# Reading the interface between a minibinder and a TNT domain-containing protein

The starting design is a helical minibinder of 90 residues that rests on a largely loop-built surface of its target, a TNT domain-containing protein from an unclassified Curtobacterium. The target sequence may represent just one domain.

Target: MSATLLAFLDRPIPSPLTMARAEVDAIESRLAPYYPELRQQIAARGGISLIQLPPGVLVDRIGAMDGWLLNQLNSSFESRSLPPTALRRPSGVHQFVTEATVLVQASIVQPWFGQPGGAIRYTIADESLTVRDLLVEGSLRRIAAPVRAAEM

Starting design: MTREEIVEELKKMDRKERVKLIVSVLRLAFRKNSPELKELALELLKINGNEKTYNLLKEYEGVAKEKGDIAFFAISYSLYEEEGMPEDYP

The binder's second helix runs from the target's N-terminus toward its Trp68 and Glu127. The fifth helix meets target Arg61 and the loop around Trp68, while binder Tyr60 and Ile70 lean on target Trp112 and Phe113.

Every structure and outcome here is a model's prediction, untested by experiment. Substitutions are always in the binder, and each mutant is compared with the parent, the best design up to that point.

## Gly68 to Val

Binder Gly68, in the fifth helix, only grazes target Trp68. What happens with a branched side chain here?

Result: The mutant ranks lower, and the model cannot place it reliably. Valine may crowd a tight spot, though no contacts are available to confirm this.

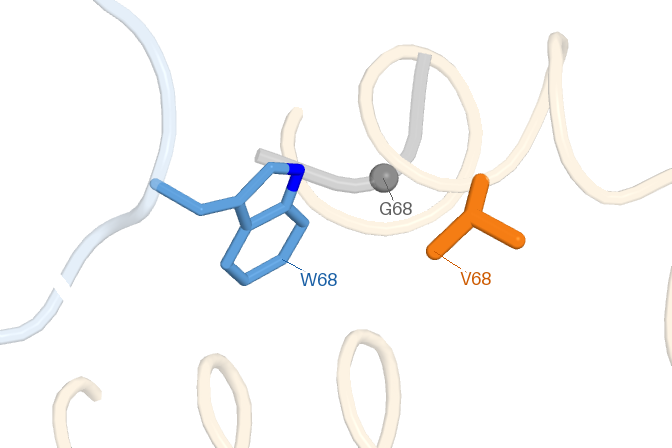
Gly68 to Val beside target Trp68, with the old side chain gray, the new one orange and target residues blue. Dashes in these pictures mark polar contacts in a single prediction; the text goes by what most predictions agree on, which may be fewer bonds.

## Arg27 to Leu

Arg27, in the second helix, lies against target Asp66 and forms a salt bridge with it. Does the charge matter?

Result: The score is essentially unchanged, and the parent stays. Leucine still touches Asp66 and adds target Phe8, so the salt bridge appears replaceable.

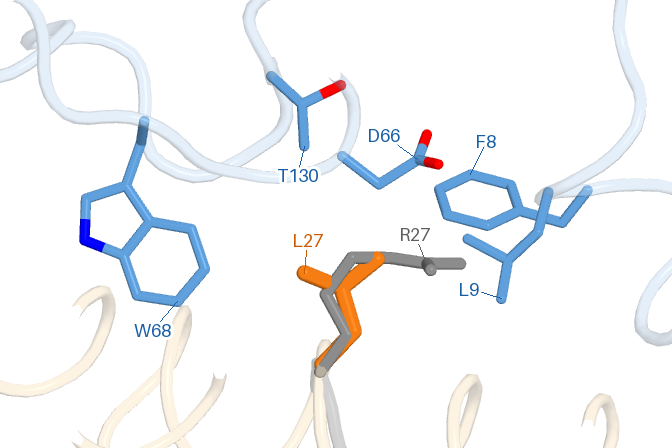
Arg27 to Leu, with target Phe8, Asp66 and Trp68.

## Phe30 to Met

Phe30, further along that helix, brushes target Trp68. How does flexible methionine compare with the ring?

Result: By the model, this mutant is less likely to bind, and it has no dependable pose. So faint an original contact leaves the loss unexplained.

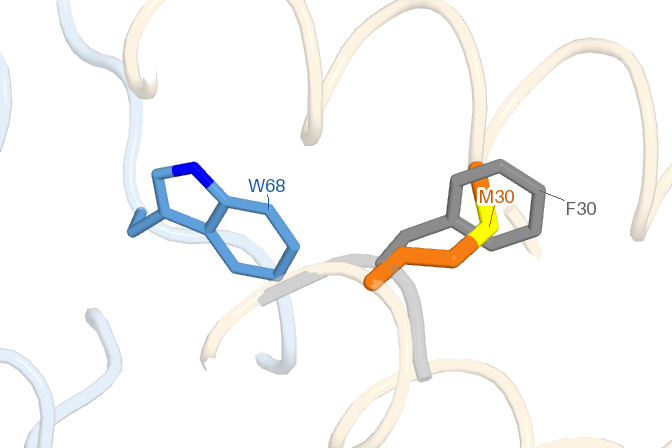
Phe30 to Met, next to target Trp68.

## Phe73 to Tyr

In the fifth helix, Phe73 rests on target Gly63, Pro83 and Ala86. What does an added hydroxyl do?

Result: It ranks level with the parent, which is retained. Tyrosine keeps Gly63 and Ala86, loses Pro83, and finds no steady polar partner.

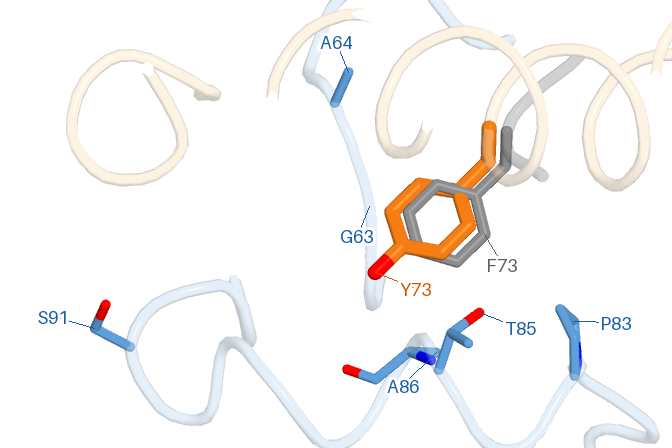
Phe73 to Tyr, among target Gly63, Pro83 and Ala86.

## Val63 to Lys and Ile70 to Ser

Binder Val63, in a loop, has no lasting target contact, whereas Ile70 nestles against target Trp112 and Phe113. What follows when both turn polar?

Result: The pair is predicted to diminish binding, and the docking becomes uncertain. Losing isoleucine's hydrophobic contact is a plausible cause, but neither substitution is tested alone.

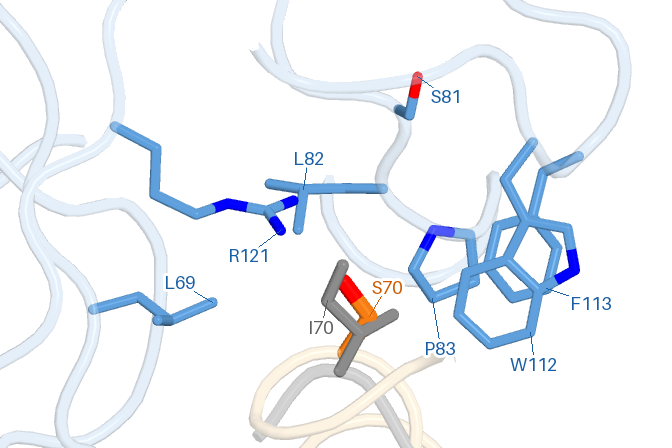
Ile70 to Ser, overlaid on the parent's pose near target Pro83, Trp112 and Phe113.

## Phe73 to Asp

The parent still has Phe73 against target Gly63, Pro83 and Ala86. How does a small acid fare in the ring's place?

Result: The mutant ranks far higher and becomes the parent. Asp73 forms salt bridges with target Arg61 and Arg89, accepts a hydrogen bond from the Ala64 backbone, and still touches Gly63. The site apparently offers positive charge that neither ring could pair with. Elsewhere, binder Ile70 gains target Pro83, while the salt bridges to target Asp66 and Arg88 disappear.

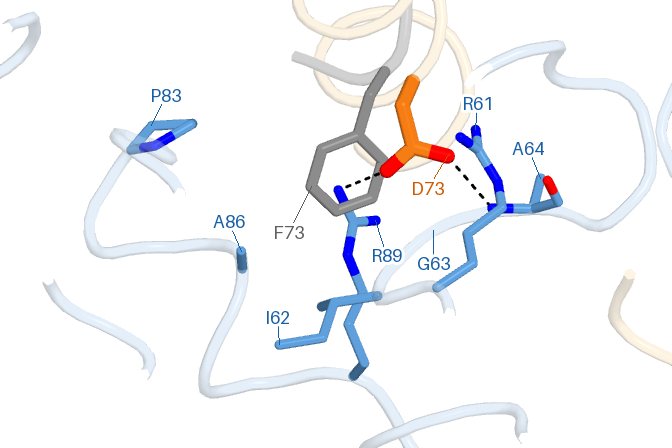
Phe73 to Asp, with target Arg61, Ala64 and Arg89.

## Asp69 to Arg

One turn back, binder Asp69 pairs with target Arg61 and hydrogen-bonds to the backbone of target Trp68 and Leu69. What does reversing its charge do?

Result: The mutant is far inferior by the score, with no trustworthy pose. Arginine probably repels Arg61, and its side chain cannot accept hydrogen bonds from backbone amides.

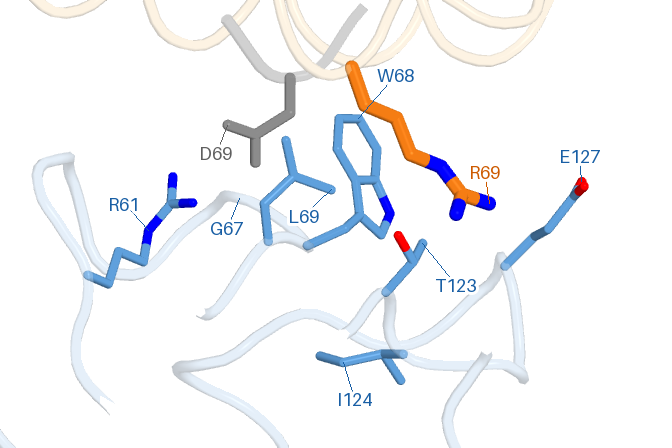
Asp69 to Arg, with target Arg61, Trp68 and Leu69.

## Ala74 to Asp

Ala74, also in the fifth helix, scarcely reaches target Arg89. What comes of an acid right beside Asp73?

Result: This substitution is predicted to boost binding and is carried forward. Asp74 lies against Arg89 and forms a salt bridge, which likely outweighs any repulsion between the neighboring acids. The binder's tail also gains contact with target Ser91.

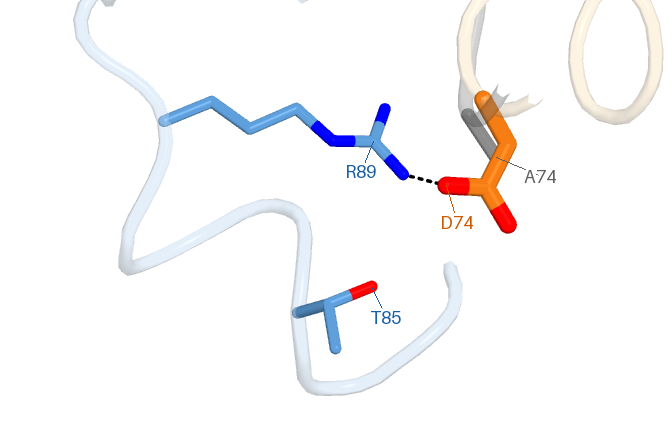
Ala74 to Asp, near target Thr85 and Arg89.

## Asp88 to Tyr

In the binder's C-terminal loop, Asp88 engages target Arg132 through a salt bridge and a backbone hydrogen bond. How does tyrosine compare?

Result: The ranking hardly moves, so Asp88 stays. Tyr88 makes no steady target contact, and the tail's other contacts shift. The link to Arg132 seems dispensable, perhaps because the tail can settle in several ways.

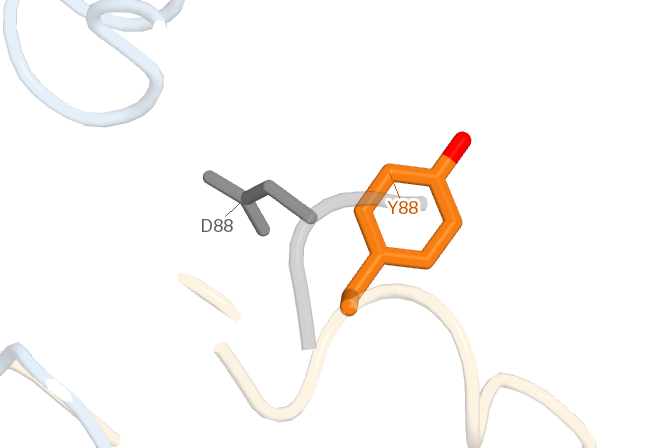
Asp88 to Tyr, with the parent overlaid on the new pose and no target residue near enough to draw.

## Asp69 to Glu

Binder Asp69 holds target Arg61 and the backbone of target Trp68 and Leu69. What if the charge stays but the side chain lengthens?

Result: The model rates this mutant less likely to bind. Glu69 keeps the salt bridge and the Trp68 hydrogen bond but loses the one to Leu69. Binder Asp73 also lets go of target Ala64 and Arg89 and sits close to the like-charged target Asp66. The extra length probably disturbs the fit of both acids.

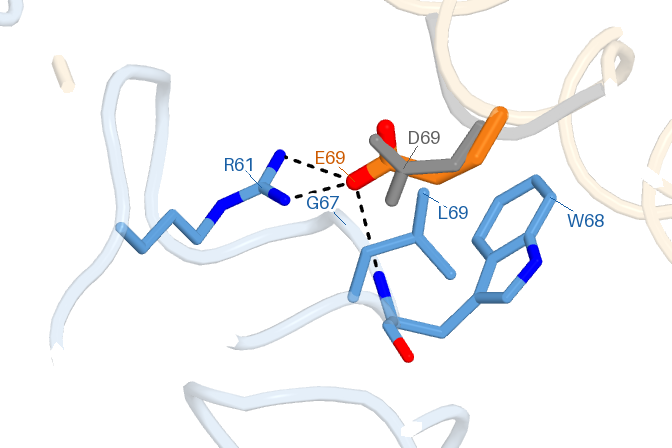
Asp69 to Glu, with target Arg61, Gly67, Trp68 and Leu69.

## Arg31 to Gly and Asp73 to Glu

Arg31, in the second helix, lies on target Trp68 and Glu127 and hydrogen-bonds to the backbone of Ile124 and Asp126. Asp73 engages target Arg61, Arg89 and Ala64. What is the effect of removing one side chain and extending the other?

Result: The mutant ranks far lower. Gly31 loses the hydrogen bonds and nearly all the packing. Glu73 keeps Arg61 and Ala64 and bonds to target Ser91, but misses Arg89. Either substitution could contribute.

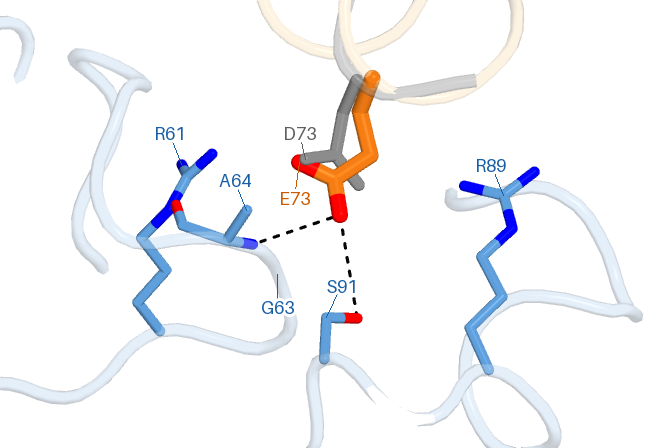
Asp73 to Glu, with target Arg61, Ala64, Arg89 and Ser91.

## Arg31 to Lys and Asp73 to Met

Arg31 grips the target backbone at Ile124 and Asp126, and Asp73 pairs with target Arg61 and Arg89. How do a different base and a neutral side chain perform?

Result: By the score, the pair is inferior. Lys31 keeps its packing but bonds to the backbone of target Glu127 and Leu129 instead. Met73 touches target Gly63, Ala64 and Asp66 without salt bridges. Losing the acid plausibly hurts, although the effects cannot be separated.

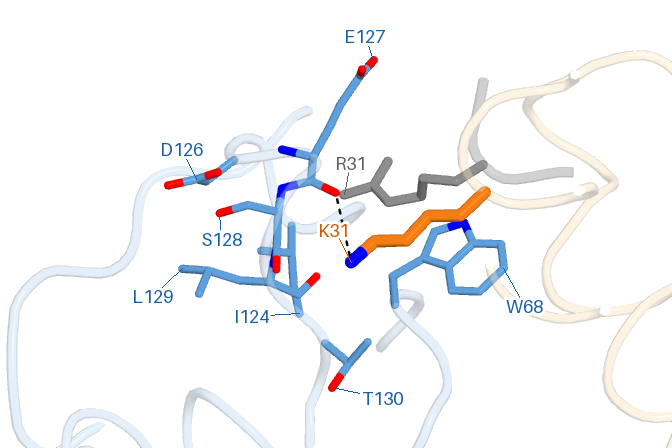
Arg31 to Lys, with target Trp68, Ile124, Asp126, Glu127 and Leu129.

## Arg31 to Tyr

This time Arg31 changes alone. Can an aromatic ring take over its packing on target Trp68 and Glu127 and its bonds to the Ile124 and Asp126 backbone?

Result: Predicted binding diminishes sharply. Tyr31 packs widely and hydrogen-bonds to the backbone of target Glu127, Ser128 and Leu129, but the original hydrogen bonds vanish, and binder Arg27 and Phe30 lose target Trp68. Arginine's reach and charged tip seem to matter more than broad contact.

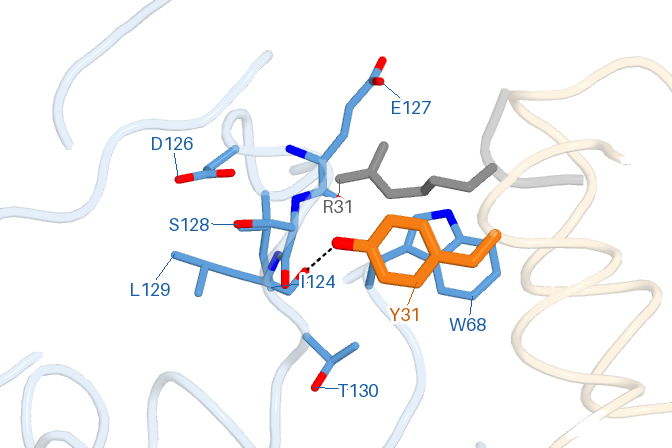
Arg31 to Tyr, with target Trp68 and the stretch around Glu127.

## Lys67 to Glu and Tyr89 to Phe

Binder Lys67, in the loop before the fifth helix, leans on target Trp112. Binder Tyr89, in the tail, touches target Ala64, Pro90 and Ser91. What do a charge reversal and the removal of a hydroxyl bring?

Result: The mutant ranks higher, and both substitutions enter the parent. Glu67 keeps Trp112 and adds a salt bridge to target Arg121, while Phe89 retains target Pro90 and Ser91. Binder Met13, Glu17 and Lys20 also gain contact with target Phe8. The new charge pair is a reasonable explanation, but neither substitution can be credited alone.

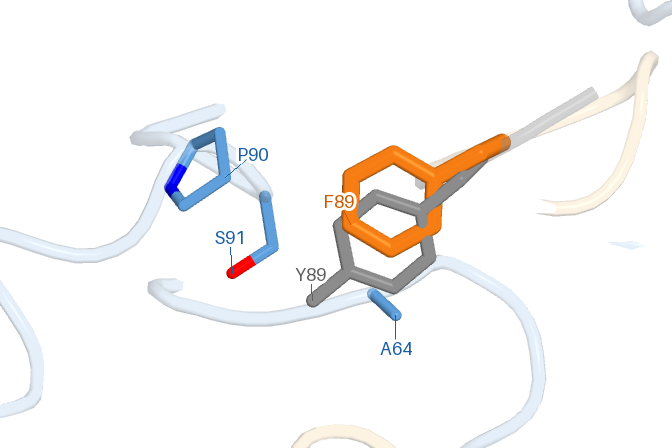
Tyr89 to Phe, with target Ala64, Pro90 and Ser91.

## Arg31 to Ile and Glu67 to Tyr

Arg31 bonds to the target's Ile124 and Asp126 backbone, and Glu67 touches target Trp112 while pairing with Arg121. What happens when both become uncharged?

Result: The model finds binding far less likely. Ile31 still contacts target Trp68 and Glu127, and Tyr67 contacts Trp112, but their polar interactions are gone, as are the recently gained contacts with target Phe8. Packing alone appears insufficient, though each substitution's share is unknown.

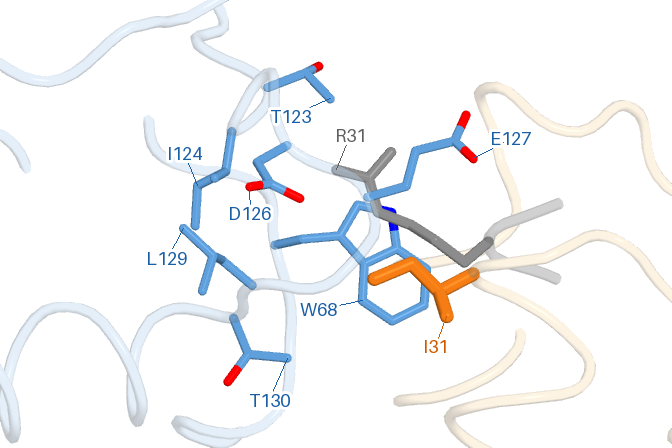
Arg31 to Ile, with target Trp68, Ile124, Asp126 and Glu127.

## What this target wants from a binder

The best design carries Phe73 to Asp, Ala74 to Asp, Lys67 to Glu and Tyr89 to Phe. It ranks far higher than the start, with a confidently predicted interface.

Final design: MTREEIVEELKKMDRKERVKLIVSVLRLAFRKNSPELKELALELLKINGNEKTYNLLKEYEGVAKEEGDIAFDDISYSLYEEEGMPEDFP

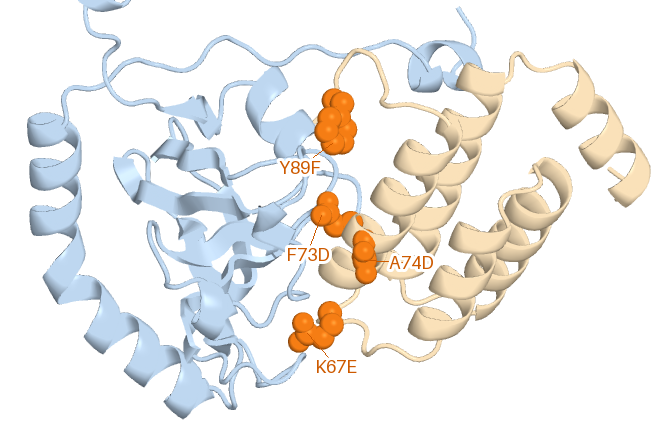
The whole final complex, with the target pale blue, the binder pale orange and the changed side chains as orange spheres.

Above all, the predictions favor aspartates at binder positions 69, 73 and 74, facing target Arg61 and Arg89, with those at 69 and 73 also accepting backbone hydrogen bonds. Glu67 extends this pattern to target Arg121, though its benefit is seen only together with Phe89.

They also favor arginine at binder position 31, reaching the target backbone at Ile124 and Asp126, since every mutant lacking it ranks lower. Hydrophobic contact completes the modelled interface, with binder Phe30 against target Trp68 and, on less direct evidence, binder Ile70 against target Trp112 and Phe113. Binder positions 27 and 88 look more tolerant.

The predictions argue against valine in place of binder Gly68, a longer or positive side chain at 69, and trading the well-placed polar groups at 31 and 73 for bulk.